Mutations in a minibinder against a DUF2383 domain-containing protein

The binder covered a mostly helical surface of a DUF2383 domain-containing protein from Methylococcaceae, where two stretches far apart in sequence presented methionine, isoleucine and tyrosine side chains among charged ones. The starting design, a 66-residue minibinder, met this surface with its second and third helices. All structures and binding changes described here came from computer prediction, and none was measured.

Target sequence: MRNFEQVKDVLDHGKALHDQIRNYYETLKQQADNSQIRLKMALDYLSRHEDEQKEMLERFEENARSAILDTWLQFAPSDHVEELLANAAPRPDMTVDEVVKMACAFDDALVTLYKEAAAEMDDPKARDVFNNLAEASEKEKQRIIRDTQQMLHEI

Starting binder sequence: RAEELRRLAAELREERKYASGVMAHMVDFMIEVLEENPNKEGEAPETAFEIGQKVLKAAREERARQ

Backbone model:
Amino acid sequence: MRNFEQVKDVLDHGKALHDQIRNYYETLKQQADNSQIRLKMALDYLSRHEDEQKEMLERFEENARSAILDTWLQFAPSDHVEELLANAAPRPDMTVDEVVKMACAFDDALVTLYKEAAAEMDDPKARDVFNNLAEASEKEKQRIIRDTQQMLHEI
Amino acid sequence: RAEELRRLAAELREERKYASGVMAHMVDFMIEVLEENPNKEGEAPETAFEIGQKVLKAAREERARQ
């Protein structure tokens, strides 16, 4: 049960979600046996990807006009990312396929989160922020799929 | 054995200068793996060596296509 009051609160939530997802990948990486080099390489990629997404949100908040960040929003968005994390028990025998499917599920949940936030915005500039974030999350899902396929085929 | 790992890491560092995107990530990851303390991994160095060689070959082939 979370109520967001301003655009910046949703962005801060997005950054926290990327931290939680990164920690999940780091936990799997630490649990993976040393012989699972391909799995660890994929998890390292996914962890860095989450850090990059968090940094993008940080830079956006630093550069955005306060009028946009302070725009009011009264909404309790879905907890899809948190539900995925709560139901994702780390296993030492996870496959690369399984972690890529989880990464795609996280990005799909972020798309949903940002689309729900956009739907609550009357201000068109604030709505565009969230629609752009949803589109970026969809594009990052496609990038993850492409990059991990390249990793698996190259080695 | 430790010398072979260091040599492979050095070759990967040279190829890193020309790598981008996913290839750069794979090269950076393998450098870190190969330079870690082998005592923590025990039997793992041979597997890391084989994968590192595959990454090096892939990086050289990608550079040749540029």
């Amino acid at each position: 049960m979370r109520n967001f009051e301003q655009v910046k609160d949703v962005l801060d939530h997005g950054k926290a979600l990327h931290d939680q997802i990164r920690n999940y990948y780091e936990t799997l990486k630490q649990q993976a046996d040393n012989s699972q080099i391909r799995l660890k390489m994929a998890l390292d990629y996914l962890s860095r990807h989450e850090d990059e997404q968090k940094e993008m949100l940080e830079r956006f908040e630093e550069n955005a006009r306060s009028a946009i960040l302070d725009t009011w929003l009264q909404f309790a968005p879905s907890d899809h990312v948190e539900e995925l994390l709560a139901n994702a028990a780390p296993r030492p025998d996870m496959t690369v396929d399984e972690v890529v499917k989880m990464a795609c599920a996280f990005d799909d949940a972020l798309v949903t989160l940002y689309k729900e936030a956009a739907a609550e915005m009357d201000d068109p500039k604030a709505r565009d922020v969230f629609n752009n974030l949803a589109e970026a999350s969809e594009k990052e899902k496609q990038r993850i799929i492409r990059d991990t396929q390249q990793m698996l085929h190259e080695i | 054995r430790a010398e072979e790992l260091r040599r492979l890491a050095a070759e990967l560092r040279e190829e890193r200068k020309y790598a981008s995107g996913v290839m750069a990530h794979m090269v950076d990851f393998m450098i870190e793996v190969l330079e870690e303390n082998p005592n923590k991994e025990g039997e793992a160095p041979e597997t890391a060596f084989e994968i590192g060689q595959k990454v090096l070959k892939a990086a050289r082939e990608e550079r040749a296509r540029q």

Each variant was made from, and compared with, the running best, which was initially the starting design. All mutations were in the binder.

F29Q/A48I was predicted to impair binding severely. Phe29, on the binder's second helix, had rested against target Lys40, Met41 and Asp44, while Ala48 on the third helix had only grazed target Ile37. The variant could not be placed reliably on the target, so its contacts were unknown. Replacing an aromatic ring with a polar amide may have been costly, but the extra bulk at position 48 could also have contributed.

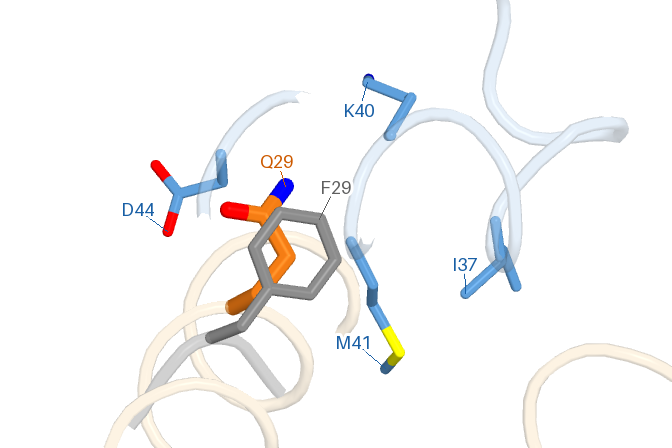
F29Q is shown with target Ile37, Lys40, Met41 and Asp44, with the old side chain in gray, the new one in orange and target residues in blue. Only one of the repeated predictions is pictured each time, with dashes for its possible hydrogen bonds; the text counts only contacts that most of the models share.

H25F was predicted to improve binding and became the running best. On the second helix, His25 had formed a hydrogen bond to the backbone of target Met41 and packed against Asp44, Tyr45 and Met151. Phenylalanine gave up that bond but kept the packing and extended it to target Met41 and Arg48. A larger, nonpolar ring apparently suited this patch of methionine and tyrosine side chains better than the polar imidazole did.

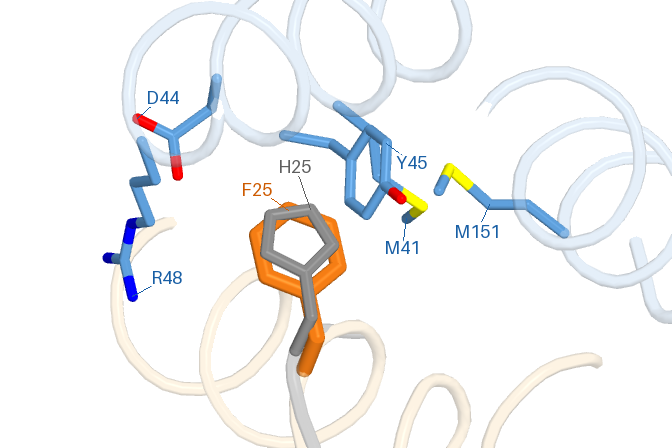
H25F is shown with target Met41, Asp44, Tyr45, Arg48 and Met151.

A large loss of binding was predicted for F25I/V55N. Isoleucine at position 25 still reached target Tyr45 and Arg48, but no longer Met41, Asp44 or Met151. On the third helix, Asn55 lay against target Ile155, which valine had scarcely met. The short, branched isoleucine seemed unable to span the patch covered by the ring, although placing a polar amide beside Ile155 may have added to the loss.

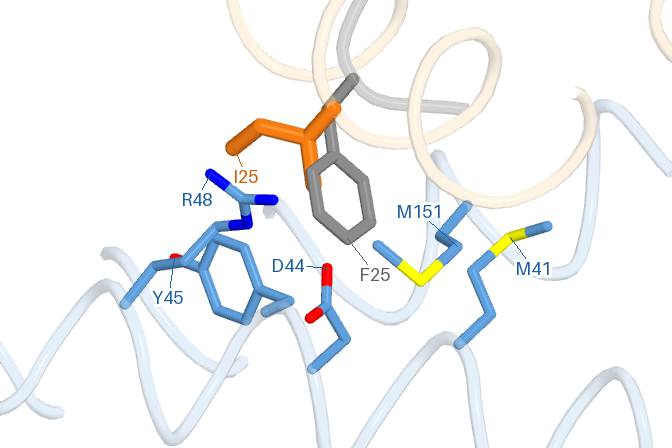
F25I is shown with target Met41, Asp44, Tyr45, Arg48 and Met151.

L5F left predicted binding essentially unchanged and was not kept. Position 5 lay on the binder's first helix, and neither residue there made a lasting contact with the target. Elsewhere, binder Ala44 gained contact with target Ser35 and binder Val22 lost contact with target Met151, with no evident net effect.

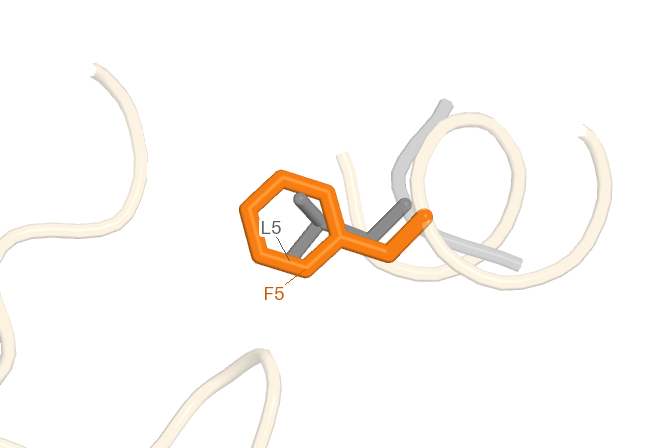
L5F is shown, with no target residue near enough to be drawn.

V22L/F29H was predicted to weaken binding sharply. On the second helix, Leu22 kept valine's contacts with target Asp147 and Gln150 but touched Tyr45 in place of Met151. His29 stayed against target Met41 and Asp44 and formed a hydrogen bond to the latter, yet lost Lys40. The new bond may have been a poor exchange for the nonpolar face of phenylalanine, though the two mutations could not be judged separately.

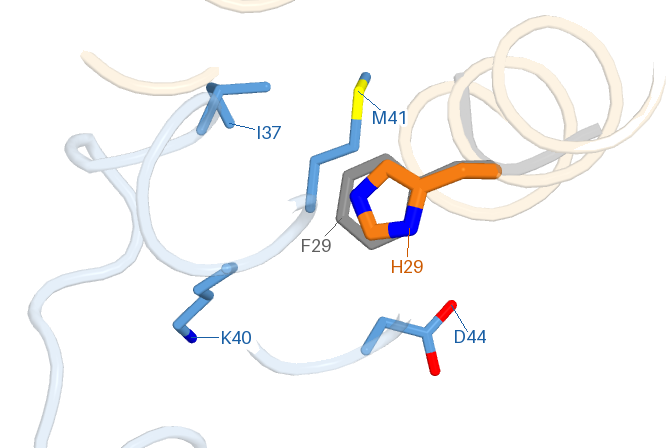
F29H is shown with target Ile37, Lys40, Met41 and Asp44.

For M23E/R65Y, the prediction was impaired binding. Met23, on the second helix, had packed against target Glu154. The glutamate that replaced it formed a hydrogen bond to target Gln150 but also brought a negative charge close to Glu154. Near the end of the third helix, Arg65 had brushed that same residue, whereas tyrosine made no persistent contact. Adding an acid and removing a base beside a target carboxylate plausibly made the local electrostatics less favorable.

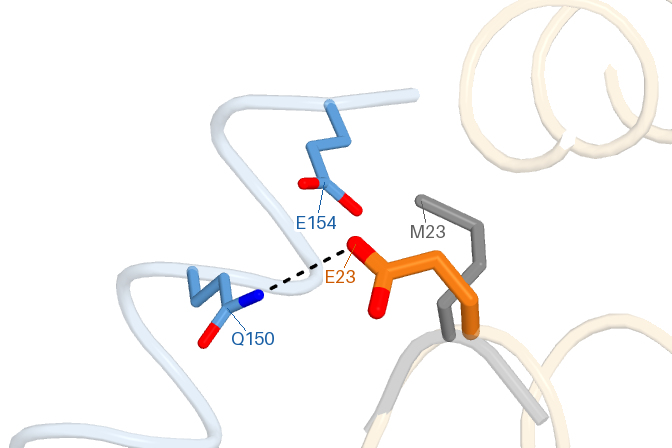
M23E is shown with target Gln150 and Glu154.

I51W was predicted to impair binding. Tryptophan at this third-helix position met the same target residues as isoleucine, namely Ile37, Arg38 and Ile155. The surrounding changes looked helpful: binder Met26 reached target Ile155, binder Arg65 formed a salt bridge with target Glu154, and binder Lys54 was no longer close to the like charge of target Arg38. The contacts therefore did not explain the loss, although the bulky indole may have fitted less well.

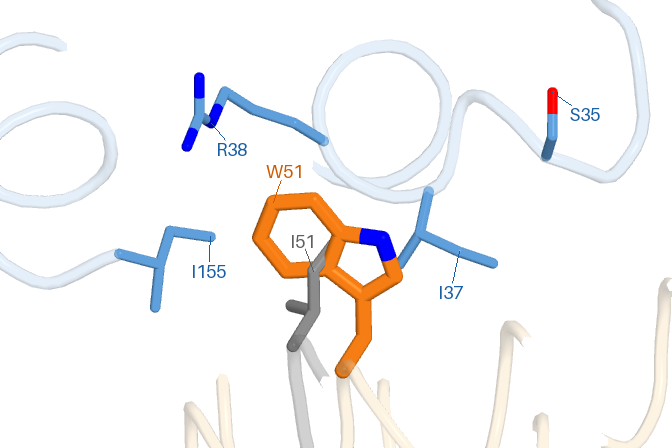
I51W is shown with target Ser35, Ile37, Arg38 and Ile155.

Weaker binding was predicted for F25N/A48E. Asn25 made only glancing contact with target Tyr45 and Arg48, leaving the rest of the phenylalanine's patch uncovered. Glu48 lay against target Ile37, as alanine had, and binder Glu32 came close to the similarly charged target Asp44. Lost packing at position 25 was a likely cause, but an acid beside a nonpolar isoleucine could also have been unfavorable.

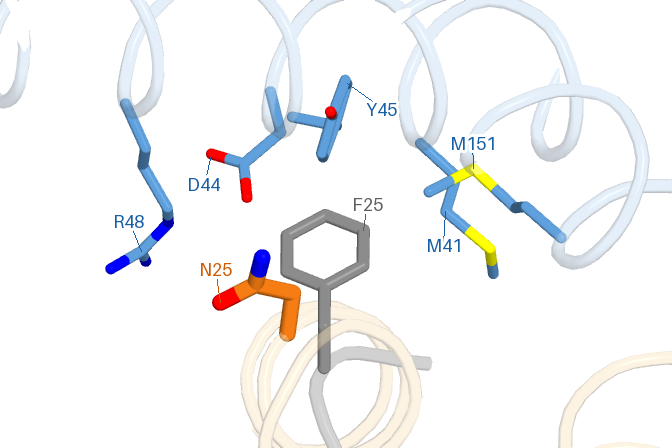
F25N is shown with target Met41, Asp44, Tyr45, Arg48 and Met151.

V22A/F25M was predicted to reduce binding. Ala22 touched target Tyr45 and Asp147 but lost Gln150 and Met151, and Met25 retained only Tyr45 and Arg48. Neither position now reached target Met151. Binder Met26 also lost target Glu154, while binder Val55 settled against target Ile155. As with the isoleucine variant, the result suggested that hydrophobicity at position 25 could not replace a flat ring, although the smaller residue at position 22 may have shared responsibility.

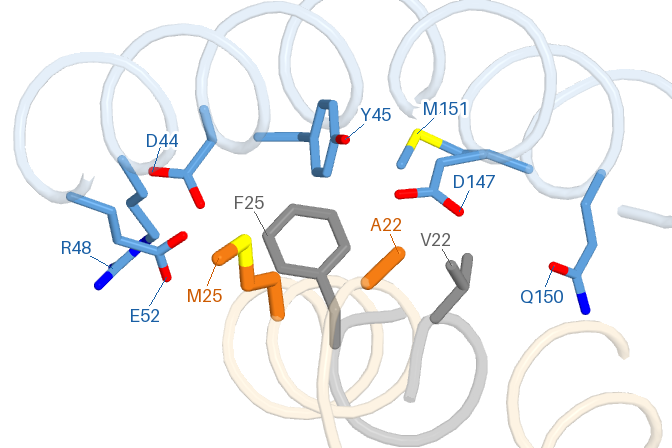
F25M and V22A are shown with target Asp44, Tyr45, Arg48, Glu52, Asp147, Gln150 and Met151.

With M26P, predicted binding declined. Met26, on the second helix, had bridged both stretches of the target by contacting Met41, Met151 and Glu154, and proline kept only the methionines. On the third helix, binder Ile51 and Lys54 drew away from target Arg38 and Ala58 lost target Glu154, though Val55 gained target Ile155. Proline is short and cannot donate a backbone hydrogen bond, so it may have both reduced packing and distorted the helix.

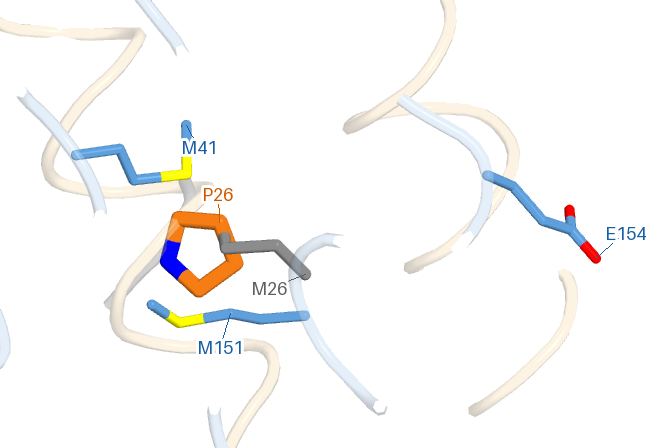
M26P is shown with target Met41, Met151 and Glu154.

V33T/T47I was predicted to improve binding, and both mutations joined H25F in the running best. Thr33, on the second helix, packed against target Ile37, which valine had only skimmed. On the third helix, Ile47 turned threonine's marginal contacts with target Ser35 and Ile37 into firm packing. Binder Val22 lost target Met151. Closer enclosure of the nonpolar Ile37 was a plausible source of the gain, but neither mutation was tested alone.

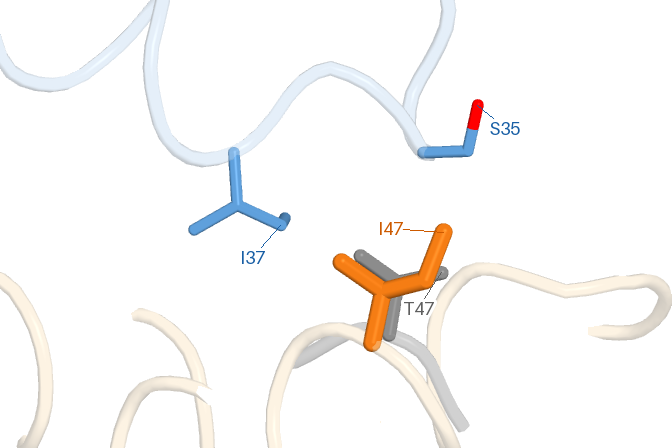
T47I is shown with target Ser35 and Ile37.

F29L/K54L was predicted to impair binding greatly. Leu29 kept target Met41 and Asp44 but lost Lys40. On the third helix, Leu54 preserved the contact with target Ile155 and removed a positive charge near target Arg38, which might have been expected to help. However, binder Phe25 and Met26 both lost target Met41, and binder Met30 lost target Ile37, even as binder Ala48 gained it. Phe29 may thus have helped to seat the whole second helix, although an effect of K54L could not be excluded.

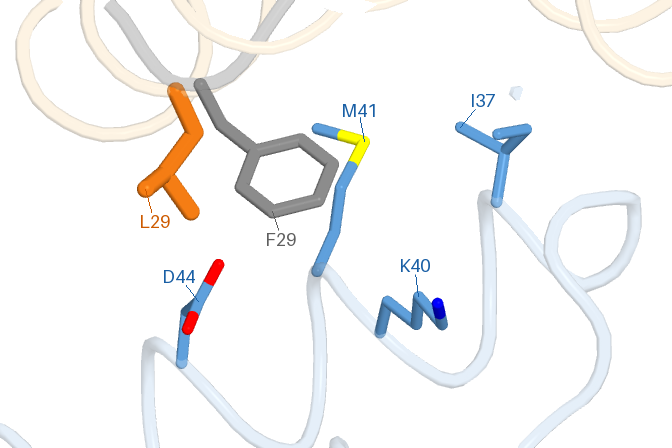
F29L is shown with target Ile37, Lys40, Met41 and Asp44.

V55L made no appreciable difference to predicted binding and was not carried forward. The longer leucine packed against target Ile155, where valine had made only light contact, and binder Val22 regained target Met151. Ile155 was the target's terminal residue, and covering it more closely seemed to offer little.

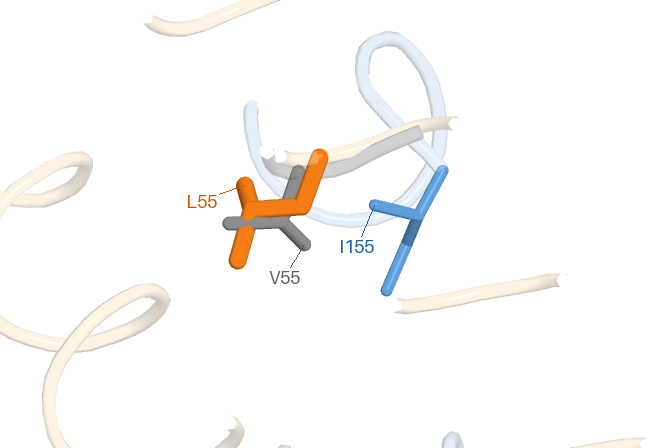
V55L is shown with target Ile155.

Predicted binding also held steady with L5F/L12H, so the running best was retained. Both positions lay on the first helix and had no stable target contact before or after mutation. Binder Met26 exchanged target Glu154 for Ile155, and target Ile37 gained binder Ala48 while losing Met30. The outcome was consistent with the first helix lying outside the interface.

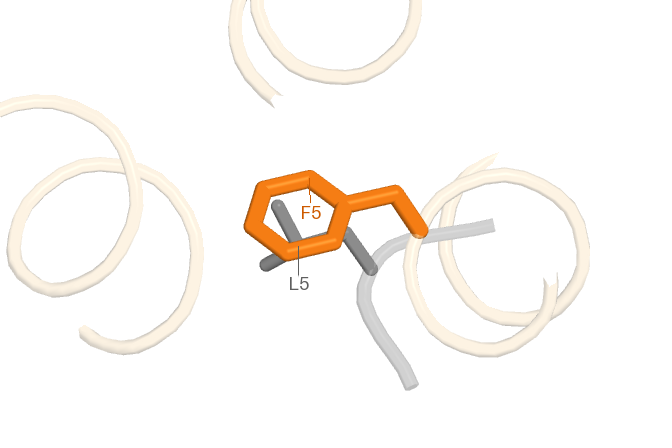
L5F is shown without target residues, as none lay close enough.

M26Q/F29N was predicted to cause a severe loss of binding. Met26 and Phe29 had both packed on target Met41, with the former also reaching Met151 and Glu154 and the latter Lys40 and Asp44. With polar amides at both positions, no dependable arrangement of the complex emerged. The pair probably removed too much nonpolar surface from the middle of the interface, though the share of each was unknown.

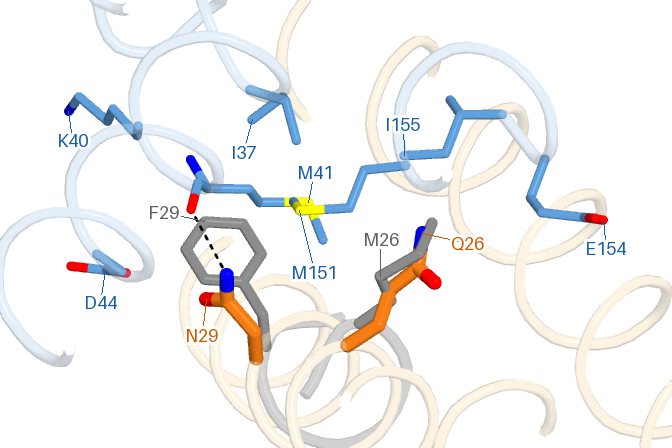
F29N and M26Q are shown with target Ile37, Lys40, Met41, Asp44, Met151, Glu154 and Ile155.

F25Y was predicted to impair binding. Tyrosine kept all of phenylalanine's packing partners and added hydrogen bonds to target Asp44 and to the backbone of Met41 and Tyr45, while binder Ala48 gained target Ile37. These contacts alone did not account for the decline. One possibility was that burying the hydroxyl cost more in lost hydration than its bonds returned, which would agree with phenylalanine also outperforming the hydrogen-bonding histidine.

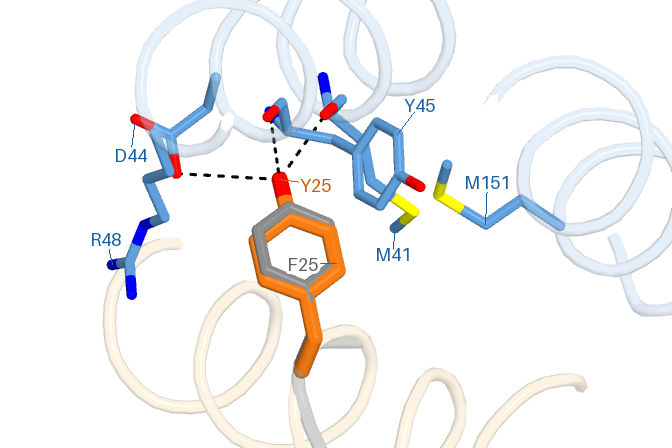
F25Y is shown with target Met41, Asp44, Tyr45, Arg48 and Met151.

V22N had a neutral predicted effect on binding and was not adopted. Valine had rested on target Asp147 and Gln150. Asparagine lost Gln150 but stayed against Asp147 and formed a hydrogen bond to it, and binder Val55 gained target Ile155. At this polar part of the site, the bond apparently about balanced the lost packing.

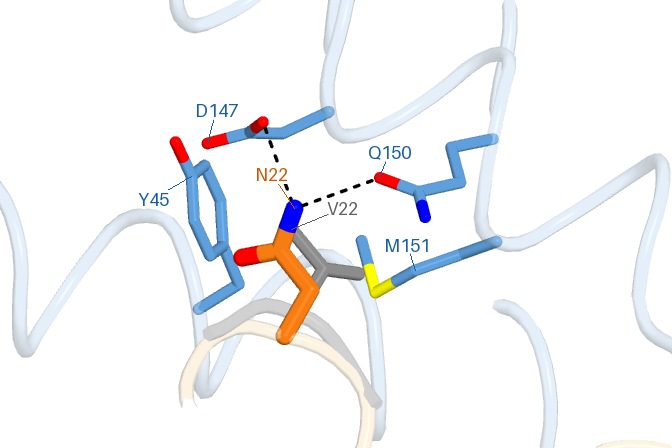
V22N is shown with target Tyr45, Asp147, Gln150 and Met151.

For I51F/K54Q, binding was predicted to weaken. Phe51 added target Met41 to isoleucine's partners, and Gln54 replaced the like-charge pairing with target Arg38 by a hydrogen bond, while losing Ile155. Elsewhere, binder Met26 lost target Glu154, Met30 lost target Met41 and Ile47 lost target Ile37. The ring may have displaced its neighbors, in keeping with the poor result for tryptophan here, but K54Q could also have contributed.

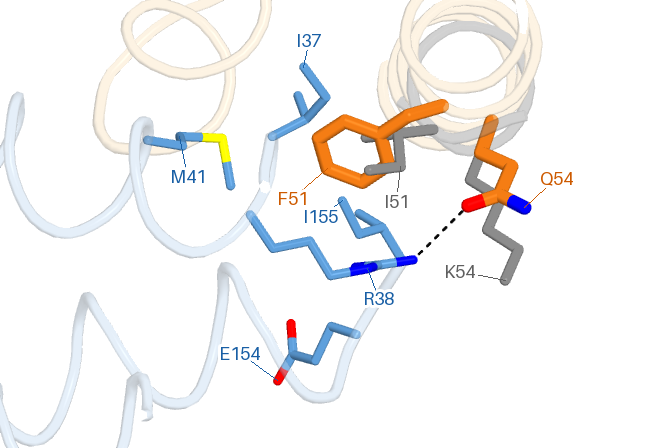
I51F and K54Q are shown with target Ile37, Arg38, Met41, Glu154 and Ile155.

A48S was predicted to leave binding about the same and was not retained. Serine, like alanine, made only slight contact with target Ile37, so the small added hydroxyl appeared to be tolerated without contributing.

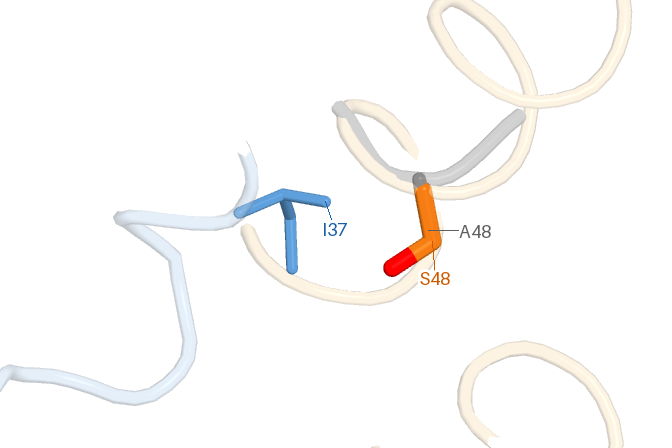
A48S is shown with target Ile37.

The best design overall carried H25F/V33T/T47I. It was predicted to bind far better than the starting design, and its interface was modelled with confidence.

Final binder sequence: RAEELRRLAAELREERKYASGVMAFMVDFMIETLEENPNKEGEAPEIAFEIGQKVLKAAREERARQ

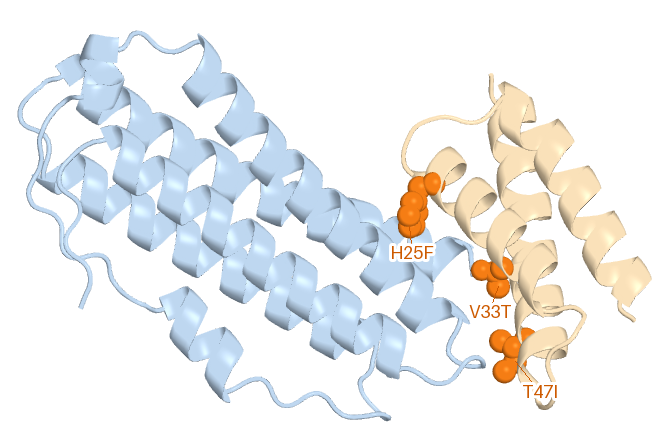
The final complex is shown with the target in pale blue, the binder in pale orange and the side chains that differ from the start as orange spheres.

Taken together, the predictions favored nonpolar coverage of target Ile37, Met41, Tyr45 and Met151, chiefly by the binder's second helix. Phenylalanine was preferred at binder position 25, where it outperformed histidine and tyrosine in direct comparisons. Phe29 also appeared important, since every variant lacking it fared far worse, although each carried a second mutation. Methionines at positions 26 and 30 completed the packing around target Met41. Around target Ile37, the favored binder residues were Thr33 and Ile47, supported only as a pair, and a medium-sized aliphatic residue, isoleucine, at position 51.

The predictions tolerated asparagine at binder position 22, serine at 48, leucine at 55 and the mutations tried in the first helix, but gained nothing from them. They argued against proline at 26, large aromatic rings at 51, and small, flexible or polar replacements for either interface phenylalanine, and less certainly against added negative charge near target Glu154. Well-fitted nonpolar packing was generally favored over additional hydrogen bonds.